The binder covered a surface formed by the target's N-terminal strand, the strands beside it, and a loop and helix near the C-terminus. The target was the ATP-dependent Clp protease proteolytic subunit from Flavonifractor, and the binder was a 66-residue minibinder with one strand and three helices.

Target sequence: MNFVQQIHFFGPINVSTAEMFRNMLLNAMNTQGLKGIEILMSSEGGDLNSGFTMYNYLRSFPLPTTVINMGAIESIALIPFLGAGIRRAVPNSRFLIHNFTWTFHNAPTNINRVEECSRSLSEDVERYLSIYHERTAGAQQPIDARLHLTGPAAVILNQAAFGAGILTTEDSSYPLLRQPAIYDRAFK

Starting binder: SDLPWGPRLIPVEDIPRILRAYALVEGLSPAQFSMLLRHYEPFLDDDIDPDAVRARYAELYREANR

Modelled complex:
């Protein structure tokens, strides 16, 4: 018998939650007869490196992948979202692209430290853009992600997200792979 | 087992039935059902013919709208 694994990811992206996501992918691969995964995702983002790591694990997954925006995909969370081959969203969901930030702690700092932070943020912007442009290539109505990473934030709704190639489909239906008994009263 | 989201591991052989049942409840046309089915085709077993899945839905749709 063959199966589709559903995975739920809700909340911030950090080292701990990225590890949990990785483990869900690895555990899915232990399922005999696995045909693919469907990820129901909503996230405010968080740690940049954890987000890029989640993307790479998902991009490396050897079977068909679907991700569904269940509410909001914000900041770095867009990167692992773009890792899936089929990208969908439920009604009234949104995407947010905005500036990356760096927190300076209350400790002595020097010019070399400031310059290192600036280079690190610039490298993260270029990594984000490299992935974004690759995964949204051929968009009918592209969105300038660089503008929104370095200037005003963008709230992107489903129609614009599809035009921009963030979503691979216009279909905004709810996730349908559920307990079959819910629908059995209709027809078989 | 009775939760609306059900088990997290979904048998592939159930997908056509789940999709047809949903589409009938929502009143989707056969054309709309075809768009829906395309999202799940990568998951289907090789021996599941998508044309047969669509044809079965068209039958159910006609019966529901008699």
């Amino acid at each position: 018998m063959n199966f589709v694994q559903q995975i739920h990811f809700f909340g911030p992206i950090n080292v701990s939650t990225a590890e949990m996501f990785r483990n869900m992918l690895l555990n899915a691969m232990n399922t005999q007869g696995l045909k693919g995964i469907e990820i129901l995702m909503s996230s405010e983002g968080g740690d940049l490196n954890s987000g890029f790591t989640m993307y790479n694990y998902l991009r490396s997954f050897p079977l068909p992948t679907t991700v569904i925006n269940m509410g909001a995909i914000e900041s770095i969370a867009l990167i692992p979202f773009l890792g899936a081959g089929i990208r969908r969203a439920v009604p009234n969901s949104r995407f947010l692209i905005h500036n990356f930030t760096w927190t300076f702690h209350n400790a002595p700092t020097n010019i070399n430290r400031v310059e290192e932070c600036s280079r690190s943020l610039s490298e993260d912007v270029e990594r984000y853009l490299s992935i974004y442009h690759e995964r949204t290539a051929g968009a009918q109505q592209p969105i300038d992600a660089r503008l929104h990473l370095t200037g005003p934030a963008a709230v992107i709704l489903n129609q614009a997200a599809f035009g921009a190639g963030i979503l691979t489909t216009e279909d905004s239906s709810y996730p349908l792979l559920r307990q079959p008994a819910i629908y059995d009263r209709a027809f078989k | 087992s009775d939760l609306p989201w059900g088990p997290r591991l979904i048998p592939v052989e159930d997908i056509p039935r789940i999709l047809r049942a949903y589409a009938l409840v929502e009143g989707l046309s056969p054309a709309q059902f075809s768009m829906l089915l395309r999202h799940y085709e990568p998951f289907l077993d090789d021996d599941i013919d998508p044309d047969a899945v669509r044809a079965r839905y068209a039958e159910l749709y006609r019966e529901a709208n008699r």

All structures and binding outcomes described here were computational estimates, and none was measured. Every mutation was made in the binder, and each mutant was compared with its parent, the best design up to that point.

## Mutant 1: Pro7 and Phe43

With leucine in place of Pro7 and threonine in place of Phe43, computed binding went down. Pro7 had rested against target Gln179, and Phe43 against target Val4, Gly36 and Pro64. The mutant could not be placed reliably. Threonine may have covered that nonpolar patch poorly, but neither mutation was tested alone.

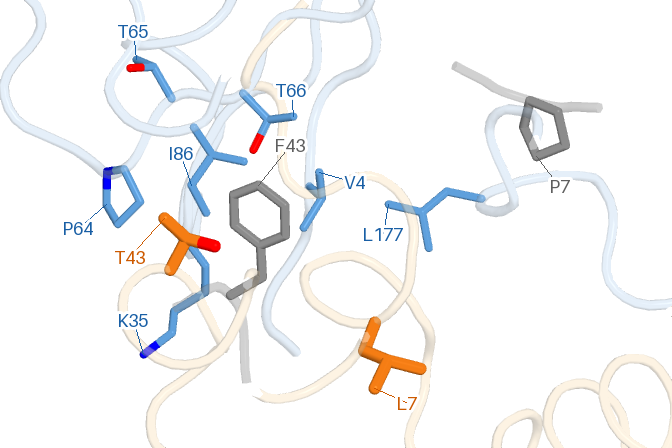
Leucine in place of Pro7 and threonine in place of Phe43, overlaid on the parent's pose, with old side chains gray, new ones orange and target residues, including Val4 and Pro64, blue. In every panel, a dashed line is a polar contact in that particular model; the text counts only contacts that most of the models share.

## Mutant 2: Ile10 and Arg56

A mutant with arginine in place of Ile10 and isoleucine in place of Arg56 ranked far lower. Ile10 had paired its backbone with target Val4 and touched target Gln6 and Leu177, whereas Arg56 had no lasting contact. A charge in the pairing strand was the likelier cause, although no dependable complex emerged to confirm it.

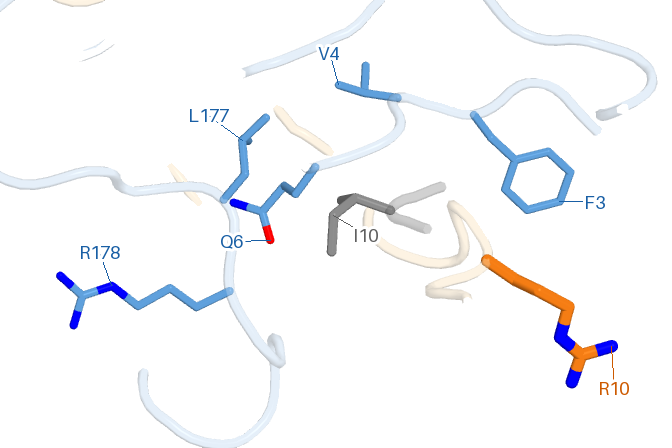
Arginine in place of Ile10, overlaid on the parent's pose near target Val4, Gln6 and Leu177.

## Mutant 3: Ile10, Pro11 and Asp45

Tyrosine in place of Ile10, phenylalanine in place of Pro11 and glutamine in place of Asp45 sent computed binding sharply down. Pro11 had lain against target Met1 and Phe3, and Asp45 had hydrogen-bonded to target Asn2. The new rings may have crowded the paired strands, but the mutant's position was uncertain.

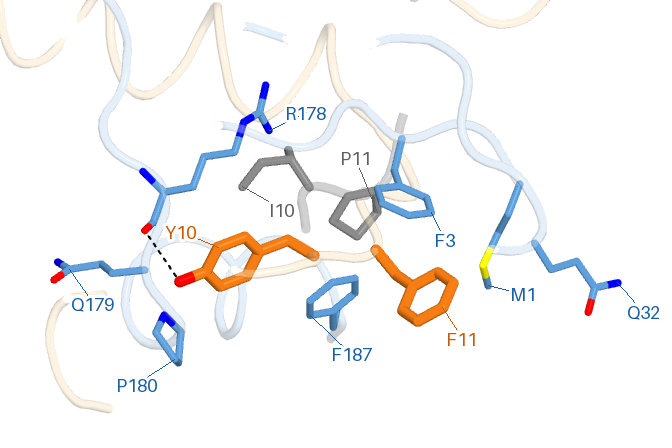
Tyrosine in place of Ile10 and phenylalanine in place of Pro11, with target Met1, Phe3 and Arg178.

## Mutant 4: Glu26

Glutamine in place of Glu26 came out behind in the prediction. Glu26, in the first helix, had no stable target partner, yet removing its charge left the complex poorly defined. The contacts did not explain this.

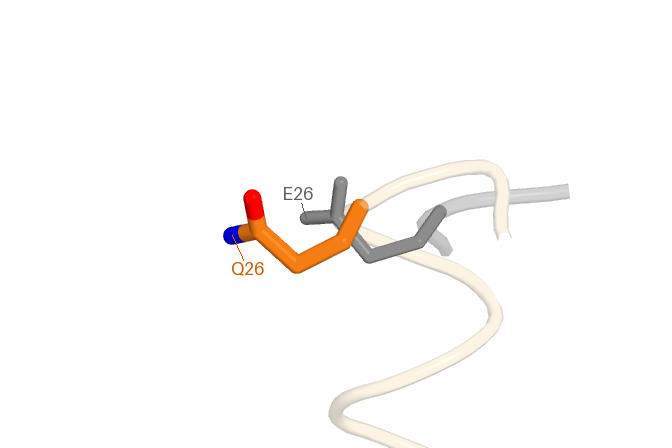
Glutamine in place of Glu26, with no target residue close enough to show.

## Mutant 5: Pro4, Arg8 and Tyr22

Combining phenylalanine in place of Pro4, glutamine in place of Arg8 and alanine in place of Tyr22 lowered computed binding. Pro4 had grazed the target's C-terminal region, Arg8 had made backbone hydrogen bonds to target Gln5 and Gln6, and Tyr22 had leaned on target Leu176. No trustworthy arrangement was found, and no single mutation could be blamed.

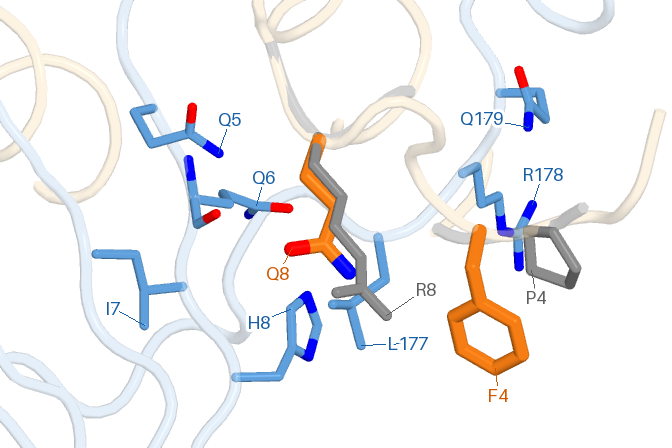
Phenylalanine in place of Pro4 and glutamine in place of Arg8, with target Gln5, Gln6 and Arg178.

## Mutant 6: Tyr40

The design with tryptophan in place of Tyr40 ranked lower. From the second helix, Tyr40 had hydrogen-bonded to target Arg88 and nestled against target Leu176 and Leu177. Tryptophan is bulkier and lacks the hydroxyl, so it probably fitted this partly polar site badly, though its contacts could not be assigned.

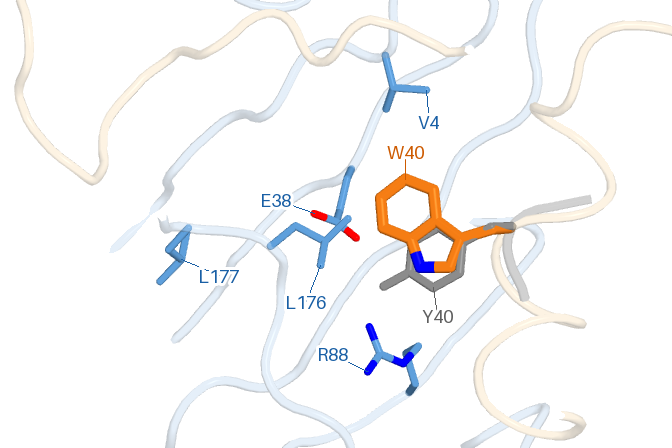
Tryptophan in place of Tyr40, with target Glu38, Arg88, Leu176 and Leu177.

## Mutant 7: Arg8 and His39

With glutamine in place of Arg8 and asparagine in place of His39, computed binding went up greatly. Gln8 kept the backbone bonds to target Gln5 and Gln6. Asn39 still touched target Arg88 and Thr169 and hydrogen-bonded to target Asp171, losing the bond to target Thr169 but reaching target Ile86. Elsewhere, Ile10 gained contact with target Leu176, and Tyr22 with target Ser173 and Tyr174.

The smaller, neutral amides may have let the binder settle against the target's C-terminal loop, though their separate contributions were unknown. This mutant became the parent.

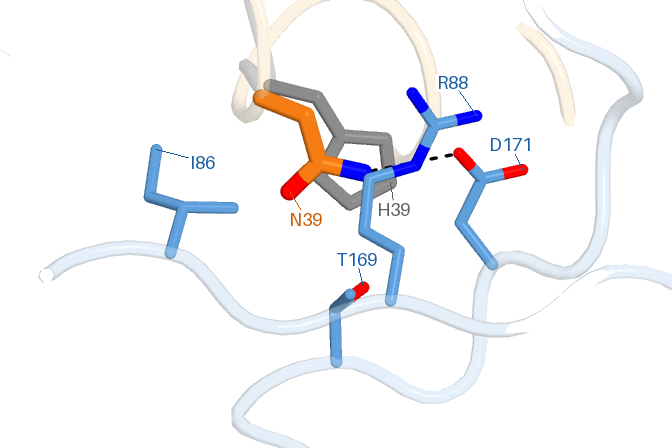
Asparagine in place of His39, beside target Ile86, Arg88, Thr169 and Asp171.

## Mutant 8: Glu26

On the new parent, glutamine in place of Glu26 again ranked lower. Neither side chain held on to the target, but Ile18 lost its contact with target Pro180. The repeated result suggested an indirect role for the charge, perhaps in positioning the first helix.

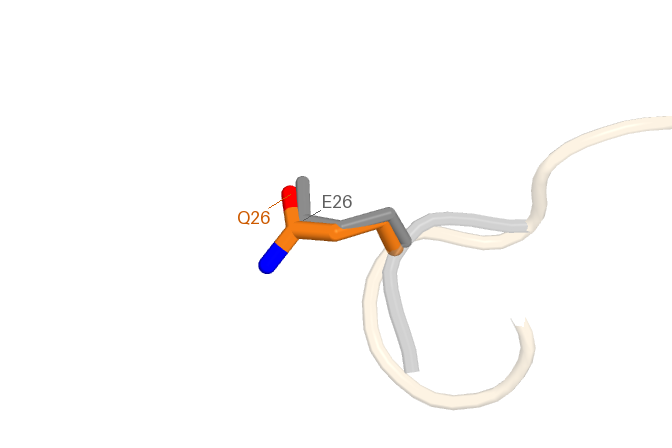
Glutamine in place of Glu26, with no target residue in drawing range.

## Mutant 9: Met35

Arginine in place of Met35 left computed binding essentially unchanged. Met35, in the second helix, had lain against target Glu170 and Asp171. Despite its complementary charge, arginine only brushed them and formed no salt bridge. Arg20 picked up target Phe187, while Tyr22 lost target Tyr174. The parent was retained.

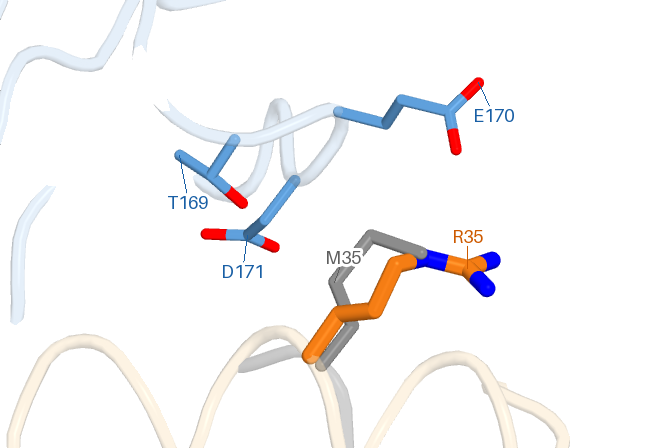
Arginine in place of Met35, near target Thr169, Glu170 and Asp171.

## Mutant 10: Asn39

Alanine in place of Asn39 came out about level in the prediction and was not kept. The hydrogen bond to target Asp171 disappeared, and alanine merely skimmed target Thr66, Ile86 and Arg88. Leu36 gained target Ser173 and Phe43 gained target Thr66, while Tyr22 lost target Tyr174. The bond thus seemed dispensable, perhaps because neighbouring residues compensated.

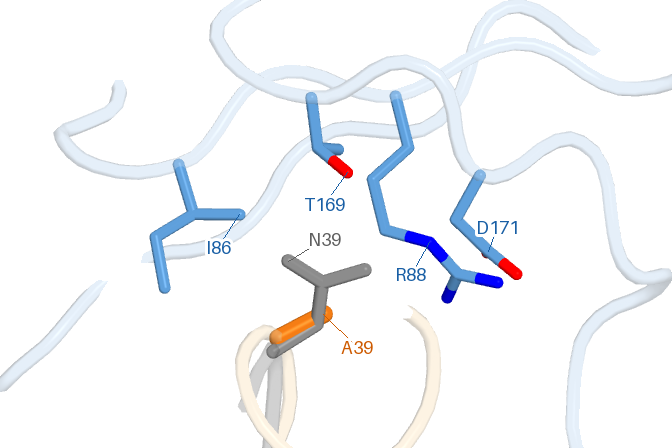
Alanine in place of Asn39, with target Ile86, Arg88, Thr169 and Asp171.

## Mutant 11: Ile18

Tyrosine in place of Ile18 came out ahead in the prediction and was carried forward. Ile18, in the first helix, had touched target Leu176, Pro180 and Tyr183, whereas tyrosine rested only on target Leu176. A broad ring may have suited this largely nonpolar surface, but the contacts alone did not account for the gain.

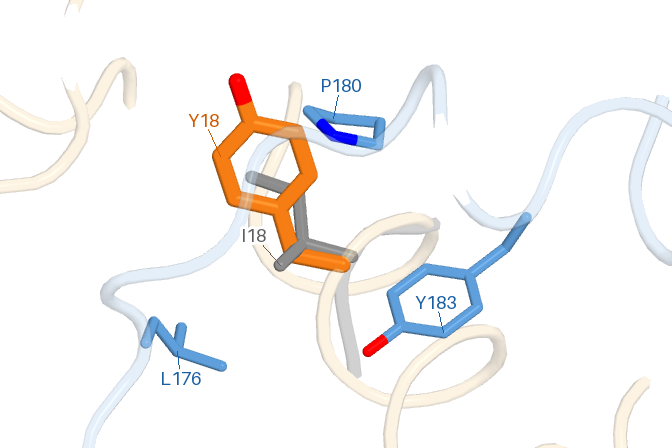
Tyrosine in place of Ile18, beside target Leu176, Pro180 and Tyr183.

## Mutant 12: Leu9 and Asn39

With glutamine in place of Leu9 and alanine in place of Asn39, the design ranked far lower. Leu9, in the strand, had covered target Phe3, Gln5 and Thr31, and the mutant found no convincing position. Since Ala39 had been tolerated in the previous parent, the probable cause was a polar amide replacing leucine beside the target's aromatic ring.

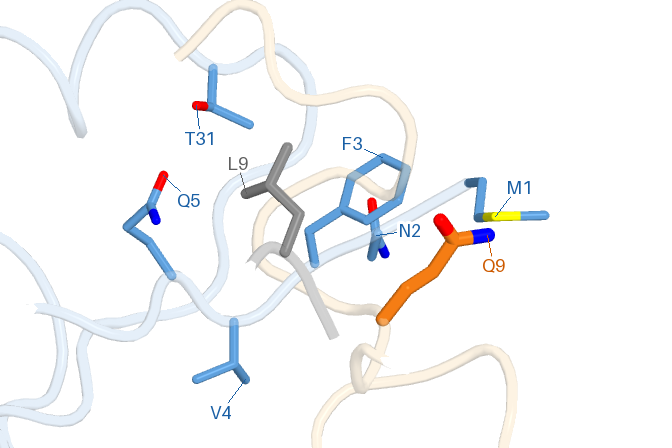
Glutamine in place of Leu9, overlaid on the parent's pose near target Phe3, Gln5 and Thr31.

## Mutant 13: Pro4, Ile10 and Arg20

Leucine in place of Pro4, methionine in place of Ile10 and leucine in place of Arg20 made little difference to computed binding, and the parent stayed. Position 4 shifted from target Arg178 to target His8, and position 20 still only grazed target Phe187. Met10 preserved the backbone bond to target Val4 while exchanging target Gln6 for target Leu176. A flexible, nonpolar side chain apparently fitted there.

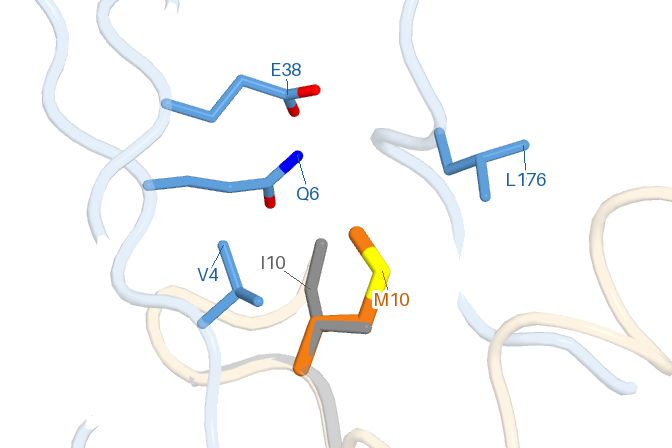
Methionine in place of Ile10, with target Val4, Gln6, Glu38 and Leu176.

## Mutant 14: Val12 and Tyr18

Phenylalanine in place of Val12, together with valine in place of Tyr18, fell far behind in the prediction. Val12 had made a backbone bond to target Asn2 and sat against target Phe3 and Lys35, while Tyr18 had contacted target Leu176. Crowding at position 12, loss of the ring at 18, or both could have been responsible, but the modelled complex was too uncertain to say.

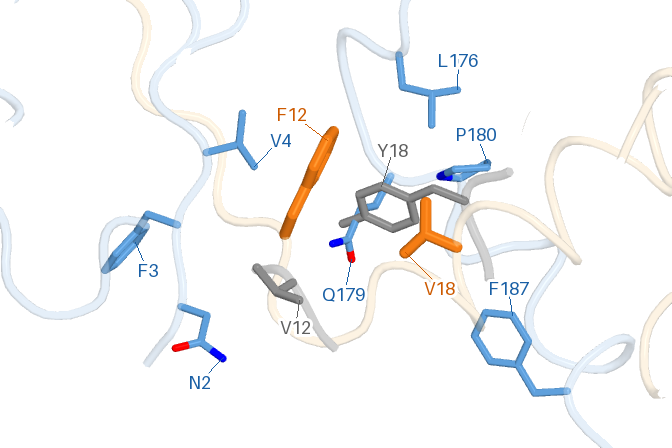
Phenylalanine in place of Val12 and valine in place of Tyr18, with target Asn2, Phe3 and Leu176.

## Mutant 15: Pro7, Arg20 and Val25

A mutant with glycine in place of Pro7, lysine in place of Arg20 and glutamate in place of Val25 ranked higher. Where Pro7 had scarcely reached the target's strand, Gly7 made backbone hydrogen bonds to target Gln5 and Gln6. Lys20 stayed at the fringe of target Phe187, Glu25 gave up valine's contact with target Tyr183, and Trp5 moved from target Leu177 to target Met24.

Glycine has the backbone NH that proline lacks, so extended strand pairing was a plausible explanation, though it was not tested separately. All three mutations passed into the parent.

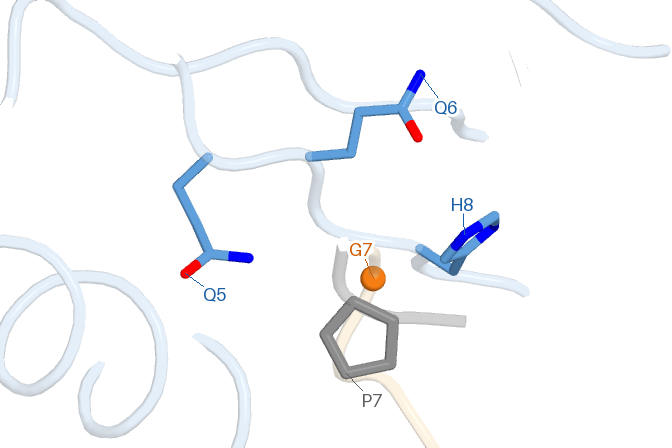
Glycine in place of Pro7, alongside target Gln5, Gln6 and His8.

## Mutant 16: Pro30

With aspartate in place of Pro30, computed binding went down. Neither residue made persistent contact with the target, so the interface offered no explanation. Proline's rigidity may have helped to shape the second helix.

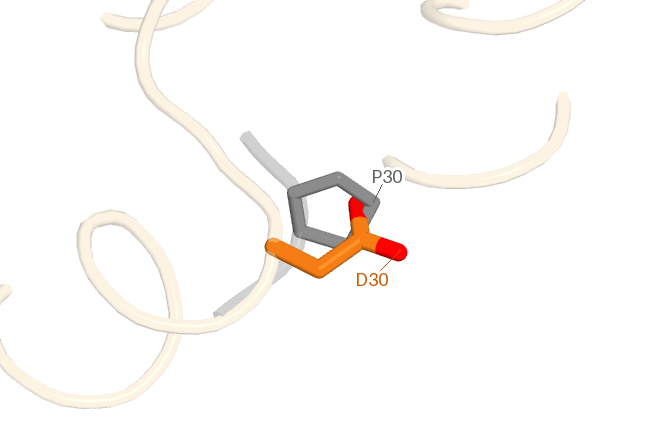
Aspartate in place of Pro30, with no target residue near enough to appear.

## Mutant 17: Phe43

Lysine in place of Phe43 ranked far below the parent. The ring had covered target Val4, Gly36 and Pro64, and the mutant had no well-defined placement. This single mutation, consistent with the earlier threonine-bearing mutant, suggested that the patch favoured a large hydrophobic partner.

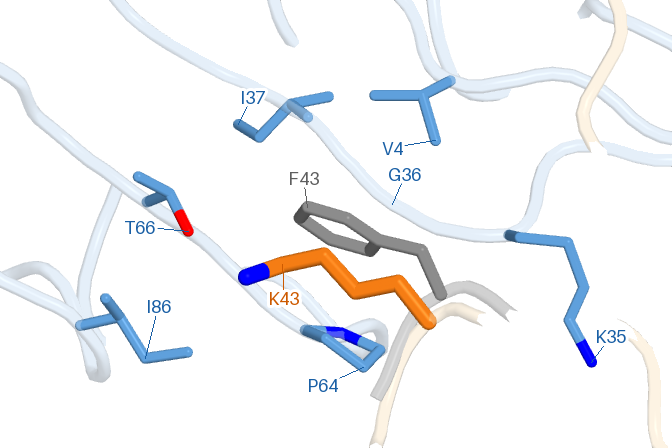
Lysine in place of Phe43, overlaid on the parent's pose near target Val4, Gly36 and Pro64.

## Mutant 18: Trp5 and Tyr22

Phenylalanine in place of Trp5 and aspartate in place of Tyr22 roughly tied with the parent and were not adopted. Position 5 traded contact with target Met24 for a backbone bond to target His8. Asp22 lost tyrosine's contacts with target Ser173 and Tyr174, but formed a salt bridge with target Arg178 and a hydrogen bond to target Tyr183. Glu25 also paired with that arginine, Ile10 reached target Leu176, and Tyr40 packed against target Glu38. Gains and losses apparently balanced.

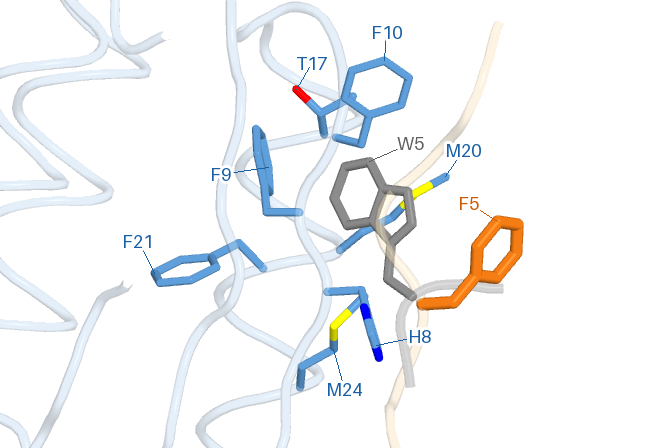
Phenylalanine in place of Trp5, with target His8, Phe21 and Met24.

## What the target favoured

The best design was mutant 15, which ranked far higher than the start and differed from it by Gly7, Gln8, Tyr18, Lys20, Glu25 and Asn39.

Final binder: SDLPWGGQLIPVEDIPRYLKAYALEEGLSPAQFSMLLRNYEPFLDDDIDPDAVRARYAELYREANR

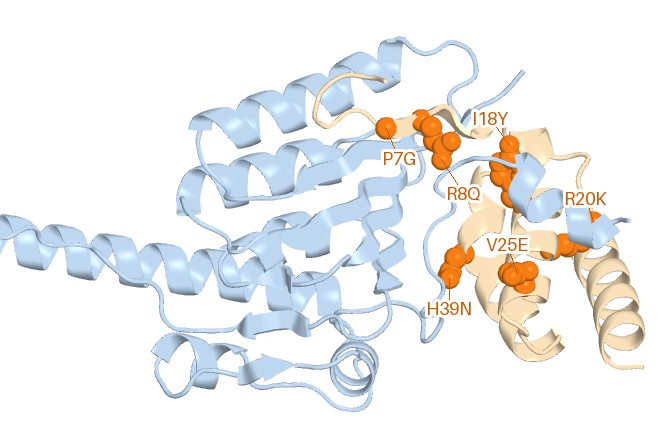
The final complex, with the target pale blue, the binder pale orange and side chains that differ from the start as orange spheres.

The predictions favoured a binder whose backbone, from positions 7 to 12, paired with the target's N-terminal segment. The preferred stretch had glycine at 7, glutamine at 8, and nonpolar side chains of moderate size at 9, 10 and 12. In the final model, Gln8 also hydrogen-bonded to the backbone of target Leu176 and Leu177, linking the two ends of the target.

In the helices, the predictions favoured a hydrophobic ring at 43 over target Val4 and Pro64, tyrosine at 40 to bond with target Glu38 and Arg88, and tyrosine at 18 against target Leu176. Either asparagine or alanine served at 39, and positions 5, 20, 22 and 35 accepted other side chains. Arg17 formed a salt bridge with target Asp184 but was never varied.

The changes to avoid, by these predictions, were lysine at 43, tryptophan at 40 and, less certainly because they came in combinations, polar side chains at 9 or 10 and bulky rings at 10 to 12. The predictions also favoured keeping Glu26 and Pro30, although neither made steady contact with the target.